The target is HTH cro/C1-type domain-containing protein, from Pseudomonadota, and the binder is a minibinder of 91 residues.

Target sequence: MNARALVAWNVRRIRVDRGIPQEQLAFDAGIDRSYMGRIEQQKENPTIDLLDRIATTLGIHLSELFAEPAKGATPPKPMSRGRKPPRPSRDRK
Starting binder sequence: PSLKELKKLKEKGELTIDDVKDVLLEEALQSPDEVFDVYTEVLYVLMGNPDMSSKKLKKEIKRRLEKKRPSFSPDKERVRKKIIEILDLVQ

Predicted starting complex, target first:
Amino acid sequence: MNARALVAWNVRRIRVDRGIPQEQLAFDAGIDRSYMGRIEQQKENPTIDLLDRIATTLGIHLSELFAEPAKGATPPKPMSRGRKPPRPSRDRK
Amino acid sequence: PSLKELKKLKEKGELTIDDVKDVLLEEALQSPDEVFDVYTEVLYVLMGNPDMSSKKLKKEIKRRLEKKRPSFSPDKERVRKKIIEILDLVQ
């Protein structure tokens, strides 16, 4: 799978497994709802900084957005146990 | 890729299991969250077993899709049946 497909797949997989609606993830990461939808549809080329905000919001390493699918794979665990998830900045780009 | 493209490839004798994988990924990414897990189960088998024959892949996927479940979801069952029909396009 190419990089856009891996990102779309892993974002969708992780958020759905955790019961996070697409719009909630976009809100928490400070990302436009439409743009998040296009990321999940492989129609965008997000910056590294934007992908880092998504990974931070999900509490995973950035590298997990590029993980290849595997048989019986489970969703990655959050990076921090007992810590607050990173909050998105209200800074708009 | 689309279901139309799969049928075109089948008519030309060029359809492979990789073509099915590409269509199912696209359909999964366009599907509602509520049925996404049906697609992920299938896609994990397809993508995680690149050396498995198409015959073995189809058998394993059908086994998983046809197993008894404690609850019924019409939307999930519709997706399962569609996936089986798509898999049956591949010889």

Every structure described here was modelled, and every verdict on binding came from a computed score of the predicted interface; nothing was measured.

In trial 1 the starting design served as the parent, the term used throughout for the best design so far. Given the mutations Q30S, P32Q and D33I, the model would expect binding that is much diminished. In the parent, binder D33, in the loop after helix 2, formed salt bridges with target R12 and R15 and lay against V16. Q30 and P32 made only slight contact with the target, Q30 with R12 and Q41, P32 with R12. The variant gave no trustworthy pose, so its new contacts could not be read. Isoleucine cannot pair with arginine, and the loss of that charge probably contributed, though the three mutations were not separated. The parent was kept.

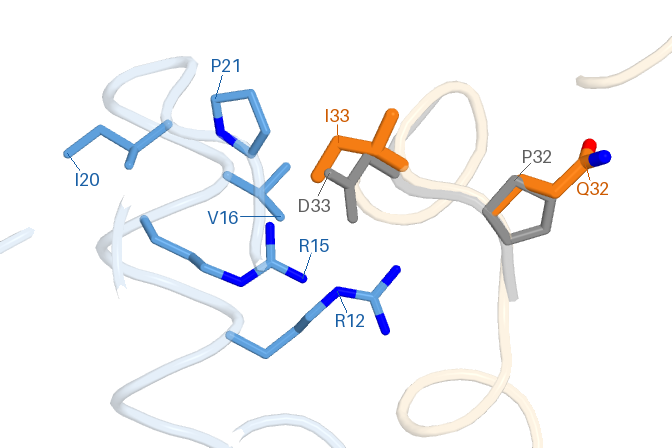
Close-up of D33I and P32Q, with the variant laid onto the earlier design's pose, the old side chains in gray, the new ones in orange, and target residues R12, R15, V16, I20 and P21 in blue. Here and below, any dashes link polar atoms that lie close in one sampled model; the text goes by what most predictions agree on, which may be fewer bonds.

In trial 2 the mutations were S31A and D37E. Carrying them, the binder was, in relation to the parent, impaired in predicted binding. Residue 31, in the same loop, bonded to target R12 through its backbone, and A31 kept that bond. On helix 3, D37 had no lasting contact, and E37 only grazed target P78. Elsewhere, binder L29 lost its contact with R12 and M47 its contact with M1, while Y44 gained T74 and P50 gained K71. Neither substitution directly explains these shifts, and the cause stayed open. The parent was unchanged.

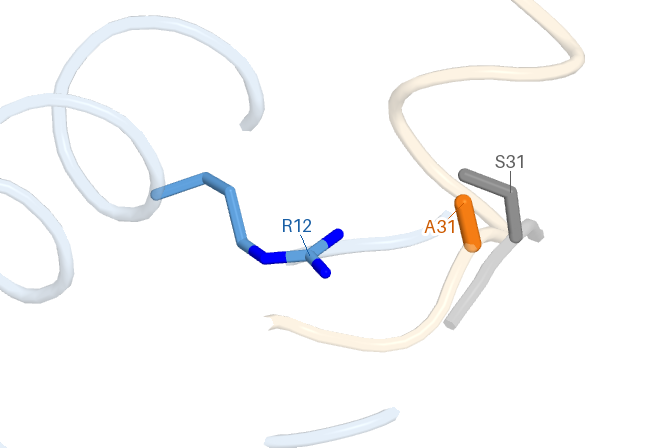
Close-up of S31A, with target residue R12 drawn.

Trial 3 combined F36Y and G48D, both on helix 3. Predicted binding of the target by this binder after the two mutations deteriorated. F36 had rested on target W9, R12, R13 and V16. Y36 kept only R12 from that set, adding P76 and P78 and a side-chain hydrogen bond to the backbone of P76. G48 had lightly touched P69, A70 and K71, and D48 held no lasting contact. The whole pose moved: binder L25 left M1 and W9 for P75, and E26 lost its hydrogen bond to Q42. The added hydroxyl may have suited this largely greasy contact poorly, but G48D could equally have contributed. The parent stood.

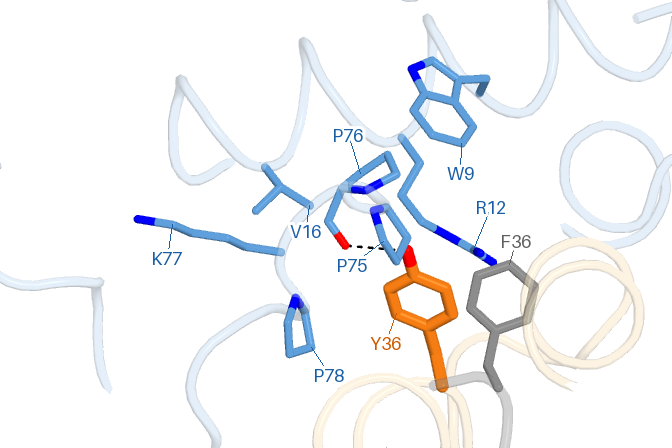
Close-up of F36Y, with target residues W9, R12, V16, P75, P76, K77 and P78 drawn.

Trial 4 introduced G48A, S71K and S73T. Against the target, this form was predicted to perform better than the parent. A48, near the end of helix 3, lay against target G72 and A73 and shared a backbone-to-backbone hydrogen bond with G72, where G48 had made only faint contacts. Residues 71, on helix 4, and 73, in a loop, had no lasting target contact before or after. The small methyl group of alanine may have filled space beside G72, but the trial did not isolate it from the other two mutations. All three were carried forward, and this variant became the parent.

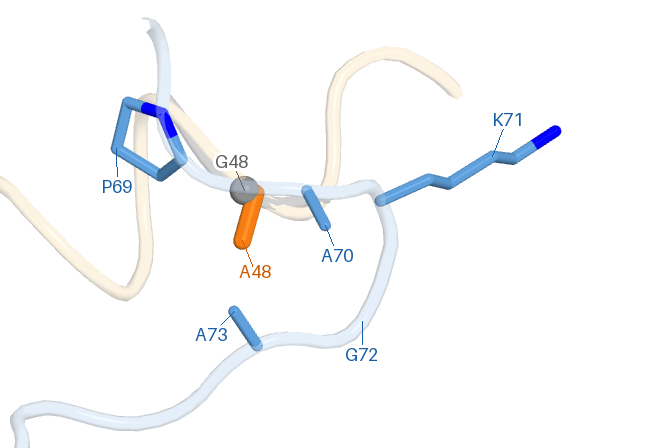
Close-up of G48A, with the old binder laid onto the new pose and target residues P69, A70, K71, G72 and A73 drawn.

Note re Q30N, E34D and D51E in trial 5: together they were predicted to weaken affinity for the target. In the loop after helix 3, D51 formed a salt bridge with target K71, and E51 kept it. N30 retained a light touch on Q41 but lost the one on R12. Position 34, in the loop after helix 2, did not reach the target with either acid. Binder A48 even gained contact with K71. The contacts did not account for the decline, and the parent was retained.

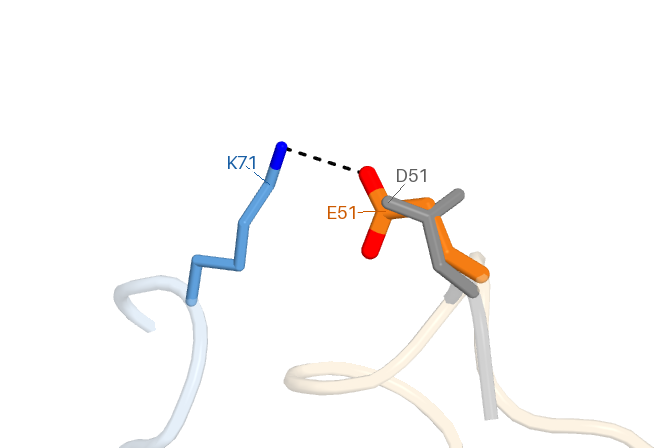
Close-up of D51E, with target residue K71 drawn.

Trial 6 tested A28T, D33E and D75S. Predicted affinity for the variant went down by a large margin. In the parent, A28 on helix 2 gave a backbone hydrogen bond to target R12, D33 paired with R12 and R15, and D75 on helix 5 had no lasting contact. No reliable pose emerged for the variant. Glutamate keeps the negative charge of aspartate but is longer, so its size may have been a poor fit beside the two arginines; A28T could also have done harm. The parent was kept.

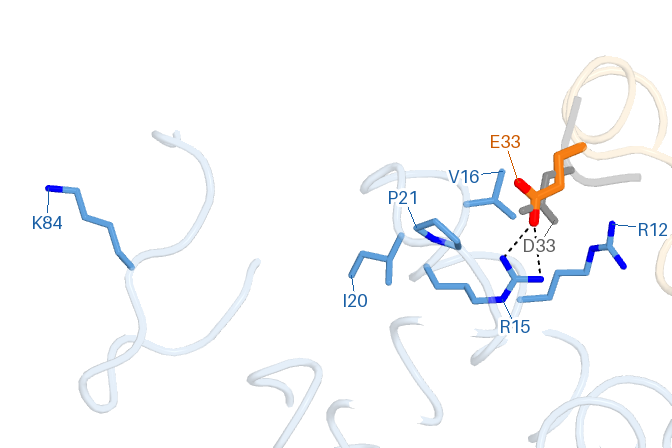
Close-up of D33E, with target residues R12, R15, V16, I20, P21 and K84 drawn.

Given L29K, E34D and K71R in trial 7, the model would expect binding that is diminished. L29, on helix 2, had rested on target A8, R12 and Q42, with backbone hydrogen bonds to R12 and Q41. K29 lost both bonds and only brushed R12, Q41 and Q42. Binder residues 34 and 71 stayed out of lasting contact. Other losses were L25 with M1, Y44 with P76, and the backbone bond between A48 and G72. A likely reason is that lysine replaced a greasy side chain with a positive charge close to target R12. The parent did not change.

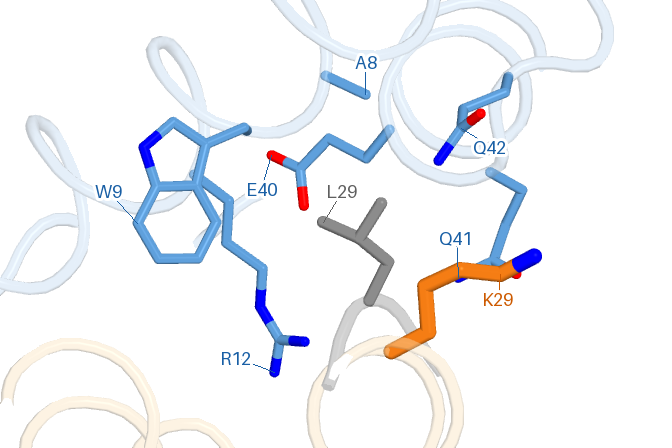
Close-up of L29K, with target residues A8, W9, R12, E40, Q41 and Q42 drawn.

Trial 8 returned to F36Y, now with K68M and K71M. Carrying these mutations, the binder was, in relation to the parent, severely impaired in predicted binding. Y36 kept its contacts with target R12, R13 and V16 but lost W9, and binder L29 lost R12. The two helix 4 positions, 68 and 71, had no lasting contact with either residue. The extra polarity of tyrosine may again have been unwelcome among greasy neighbors, although the contribution of the lost lysines could not be judged from contacts. The parent remained in place.

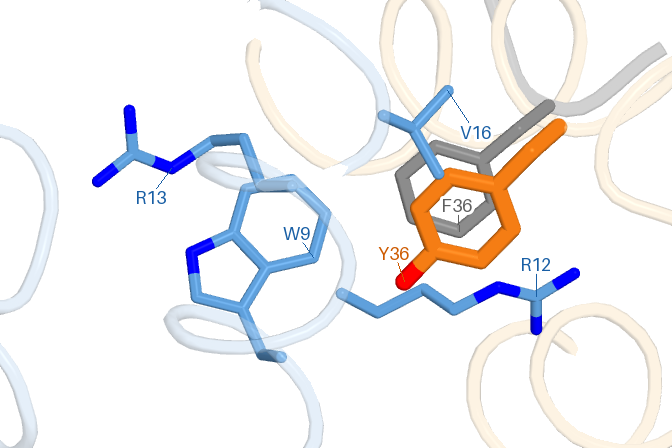
Close-up of F36Y, with target residues W9, R12, R13 and V16 drawn.

In trial 9 the mutations were L29N, F36L and A48G. Predicted binding of the target by this binder after them remained comparable. N29 gave up the contacts of leucine with A8, R12 and Q42 and its backbone bonds, but its side chain hydrogen-bonded to the backbone of target A5 and W9. L36 held R12, R13 and V16 without W9. G48 kept the backbone bond to G72 and lost the contacts with G72 and A73. Binder L25 gained A5, T40 gained a hydrogen bond to W9, and E41 gained P75. Gains and losses may have offset one another. With no advantage shown, the mutations were not carried forward.

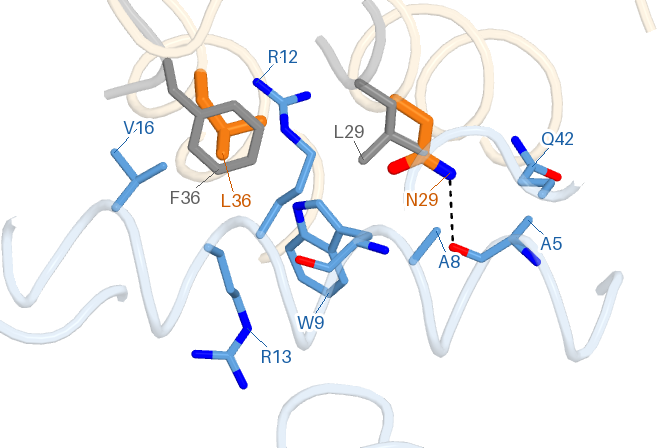
Close-up of L29N and F36L, with target residues A5, A8, W9, R12, R13, V16 and Q42 drawn.

Trial 10 brought in A28L, A48I and R64N. Against the target, this form was predicted to perform far worse than the parent. L28 gained contact with target W9 and kept the backbone bond to R12. I48 touched A70 and K71 but lost G72 and A73, including the backbone bond to G72. On helix 4, R64 had faintly met T74 and P75, and N64 had no lasting contact. Binder L25 and L43 both lost W9. Isoleucine was probably too bulky for the close approach to G72, though leucine at 28 may have added to the disturbance. The parent was retained.

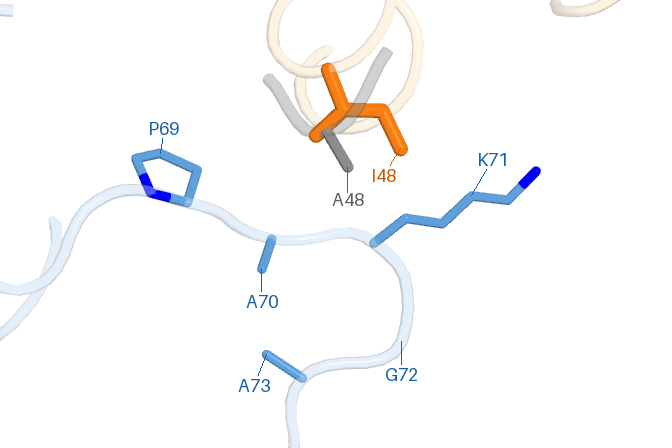
Close-up of A48I, with target residues P69, A70, K71, G72 and A73 drawn.

Note re Q30L, M47F and P50M in trial 11: together they were predicted to weaken affinity for the target greatly. In the parent, M47 on helix 3 sat against target M1, W9 and P69, and P50 in the following loop sat against K71. Q30 made slight contact with R12 and Q41. The variant produced no dependable pose, so there were no new contacts to compare and no basis for blaming one mutation. The parent was unchanged.

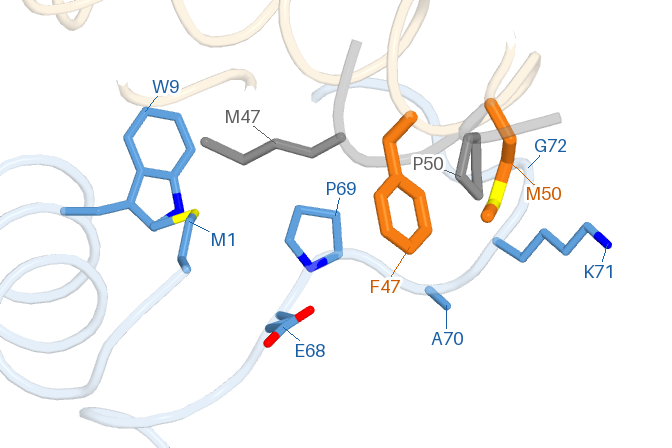
Close-up of M47F and P50M, with the variant laid onto the earlier design's pose and target residues M1, W9, E68, P69, A70, K71 and G72 drawn.

Trial 12 paired Q30H with M47Q. Predicted affinity for the variant went down sharply. H30 made a firmer contact with target Q41 than Q30 had. Q47 kept P69 but lost M1 and W9. Binder Y44 also lost P75 and P76, and A48 exchanged its backbone bond to G72 for contact with K71. Replacing greasy methionine with a polar amide probably cost more than the histidine returned. The parent stood.

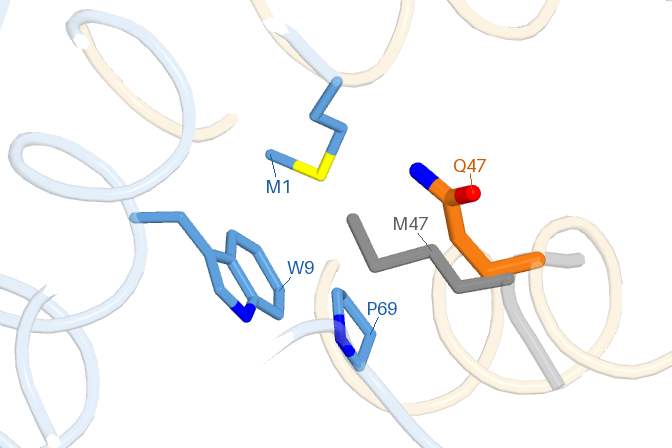
Close-up of M47Q, with target residues M1, W9 and P69 drawn.

Given S31D and L43F in trial 13, the model would expect binding that is greatly diminished. D31 kept the backbone bond to target R12, and F43, on helix 3, still touched W9 as L43 had. The pose nevertheless shifted: binder Y44 lost W9, P69 and P75, while P32 gained a backbone bond to R12 and M47 gained A70. The larger ring at 43 may have displaced its surroundings, but the added charge at 31 was not ruled out. The parent was kept.

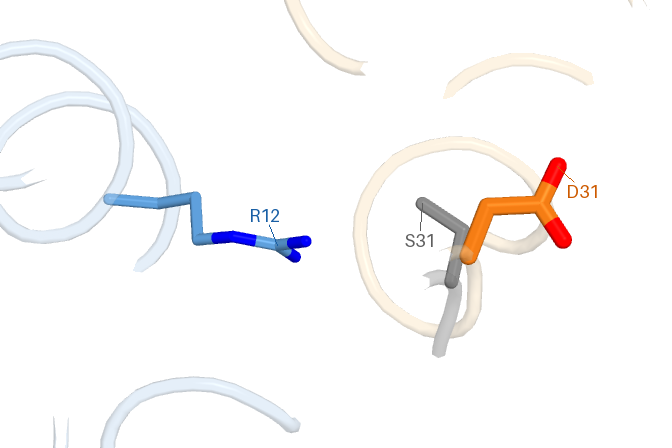
Close-up of S31D, with target residue R12 drawn.

Trial 14 tested Q30Y and E34V. Carrying both, the binder was, in relation to the parent, heavily impaired in predicted binding. Y30 gained hydrogen bonds to target Q41 and K43 and lay against Q41. V34, like E34, had no lasting contact. Meanwhile binder L29 lost its backbone bond to Q41, Y44 lost P76, and A48 lost its bond to G72. New contacts at position 30 evidently did not make up for the decline, whose origin the contacts left unclear. The parent remained.

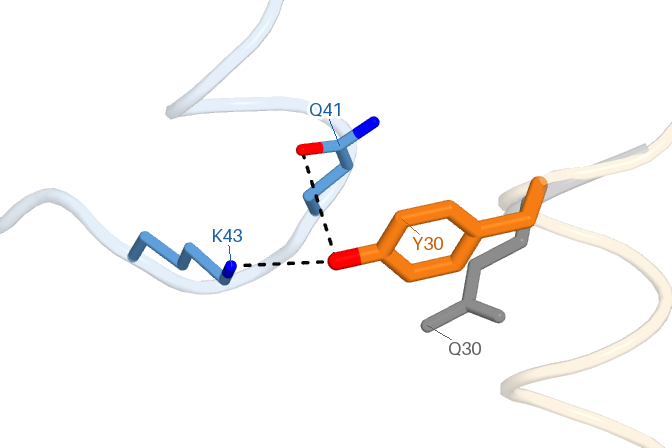
Close-up of Q30Y, with target residues Q41 and K43 drawn.

Trial 15 combined L29F and E34L. Predicted binding of the target by this binder after these mutations deteriorated strongly. F29 kept A8, Q42 and both backbone bonds, and exchanged its side-chain contact with target R12 for one with W9. L34 did not reach the target. Binder Y44 lost P75 and P76, and A48 lost its bond to G72. The phenyl ring may have been too large for a site that leucine filled, though E34L was not separated from it. The parent did not change.

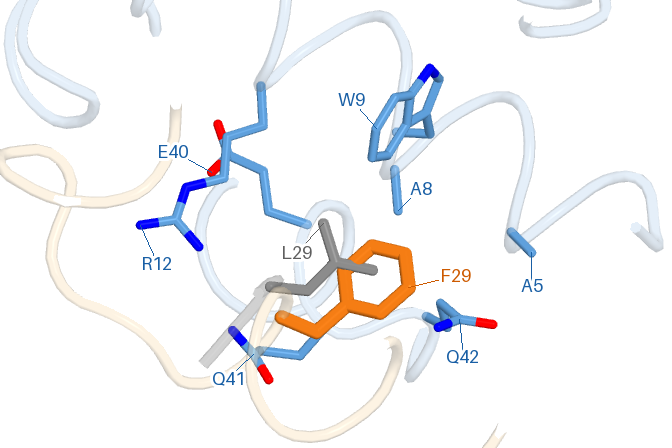
Close-up of L29F, with target residues A5, A8, W9, R12, E40, Q41 and Q42 drawn.

In trial 16 three helix 3 residues changed: F36M, T40D and E41R. Against the target, this form was predicted to perform far worse than the parent. F36 had covered target W9, R12, R13 and V16, T40 had touched W9, and E41 had lightly met P75. The variant's pose was too uncertain to interpret, so the three mutations could not be told apart. The parent was retained.

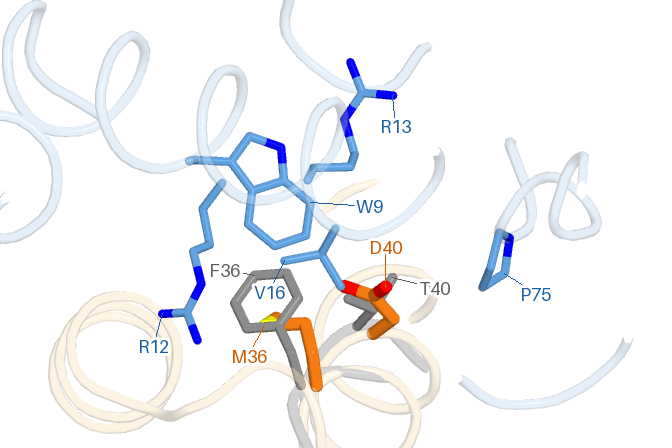
Close-up of F36M and T40D, with the variant laid onto the earlier design's pose and target residues W9, R12, R13, V16 and P75 drawn.

Note re L29R, E41Q and L43Q in trial 17: together they were predicted to weaken affinity for the target greatly. R29 kept only the backbone bond to target R12, losing A8, Q42 and the bond to Q41. Q43 replaced the greasy contact of leucine on W9 with a hydrogen bond, and Q41 lost the faint touch on P75. Binder L25 lost M1 and W9, and F36 lost W9. A positive charge near R12 and a polar group against W9 were both plausible causes. The parent was kept.

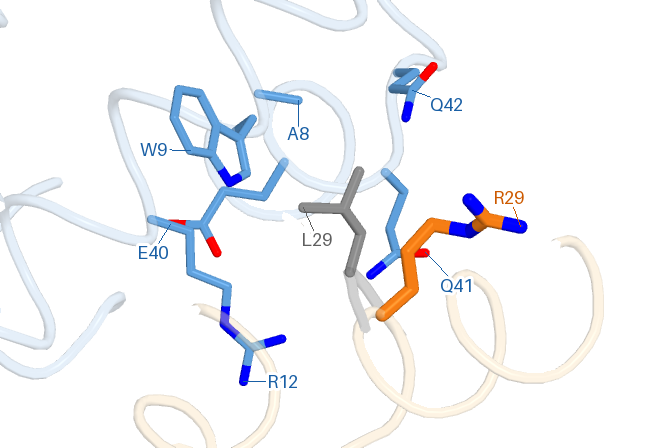
Close-up of L29R, with target residues A8, W9, R12, E40, Q41 and Q42 drawn.

Trial 18 tested T40R and Y44W, both on helix 3. Predicted affinity for the variant went up. T40 had touched only target W9; R40 kept W9, added R13 and D17, and formed a salt bridge with D17. W44 gave up W9 but kept R13, P69, T74, P75 and P76, gained A73, and hydrogen-bonded through its side chain to the backbone of A73 and T74. Opposite charges at 40 and a larger aromatic surface at 44 offer a reasonable explanation, although the two were not tested apart. Both were carried forward.

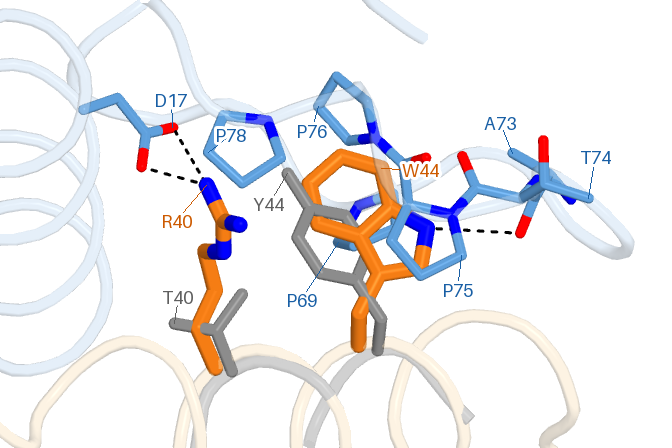
Close-up of Y44W and T40R, with target residues D17, P69, A73, T74, P75, P76 and P78 drawn.

The variant from trial 18 was the best design overall, carrying T40R, Y44W, G48A, S71K and S73T, and it was predicted to bind far better than the starting design.

Final binder sequence: PSLKELKKLKEKGELTIDDVKDVLLEEALQSPDEVFDVYREVLWVLMANPDMSSKKLKKEIKRRLEKKRPKFTPDKERVRKKIIEILDLVQ

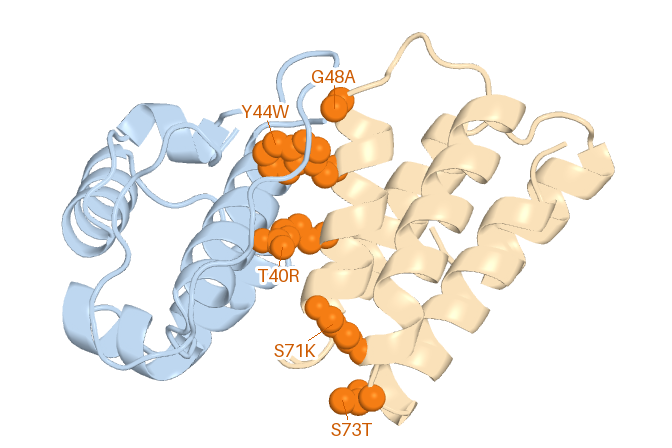
The whole final complex, with the target in pale blue, the binder in pale orange, and the side chains that differ from the start shown as orange spheres.

Taken together, the predictions favored a binder that covers target W9 and its neighbors with greasy side chains, pairs charges at the edges, and lays an aromatic residue along the target's proline-containing loop. Leucine served best at 29 and 43. At 29, lysine, arginine and phenylalanine all ranked lower, and asparagine drew level only alongside other changes. Phenylalanine suited 36; tyrosine fell short twice, while leucine was tolerated in one combination. Methionine was favored at 47 over phenylalanine or glutamine. Position 33 called for aspartate facing R12 and R15, since variants with isoleucine or glutamate both fell far behind. Arginine at 40, opposite D17, and tryptophan at 44, against the loop from P69 to P76, were favored as a pair. Position 48 needed a small residue: alanine or glycine was workable, whereas variants with aspartate or isoleucine lost ground. Alanine at 28 also outranked threonine and leucine. The predictions advised against positive charge at 29, added bulk at 48, and changes at 30 or 34 made for their own sake, since none there helped, even when new contacts formed. Most of these mutations were tested in company, so each preference remains provisional.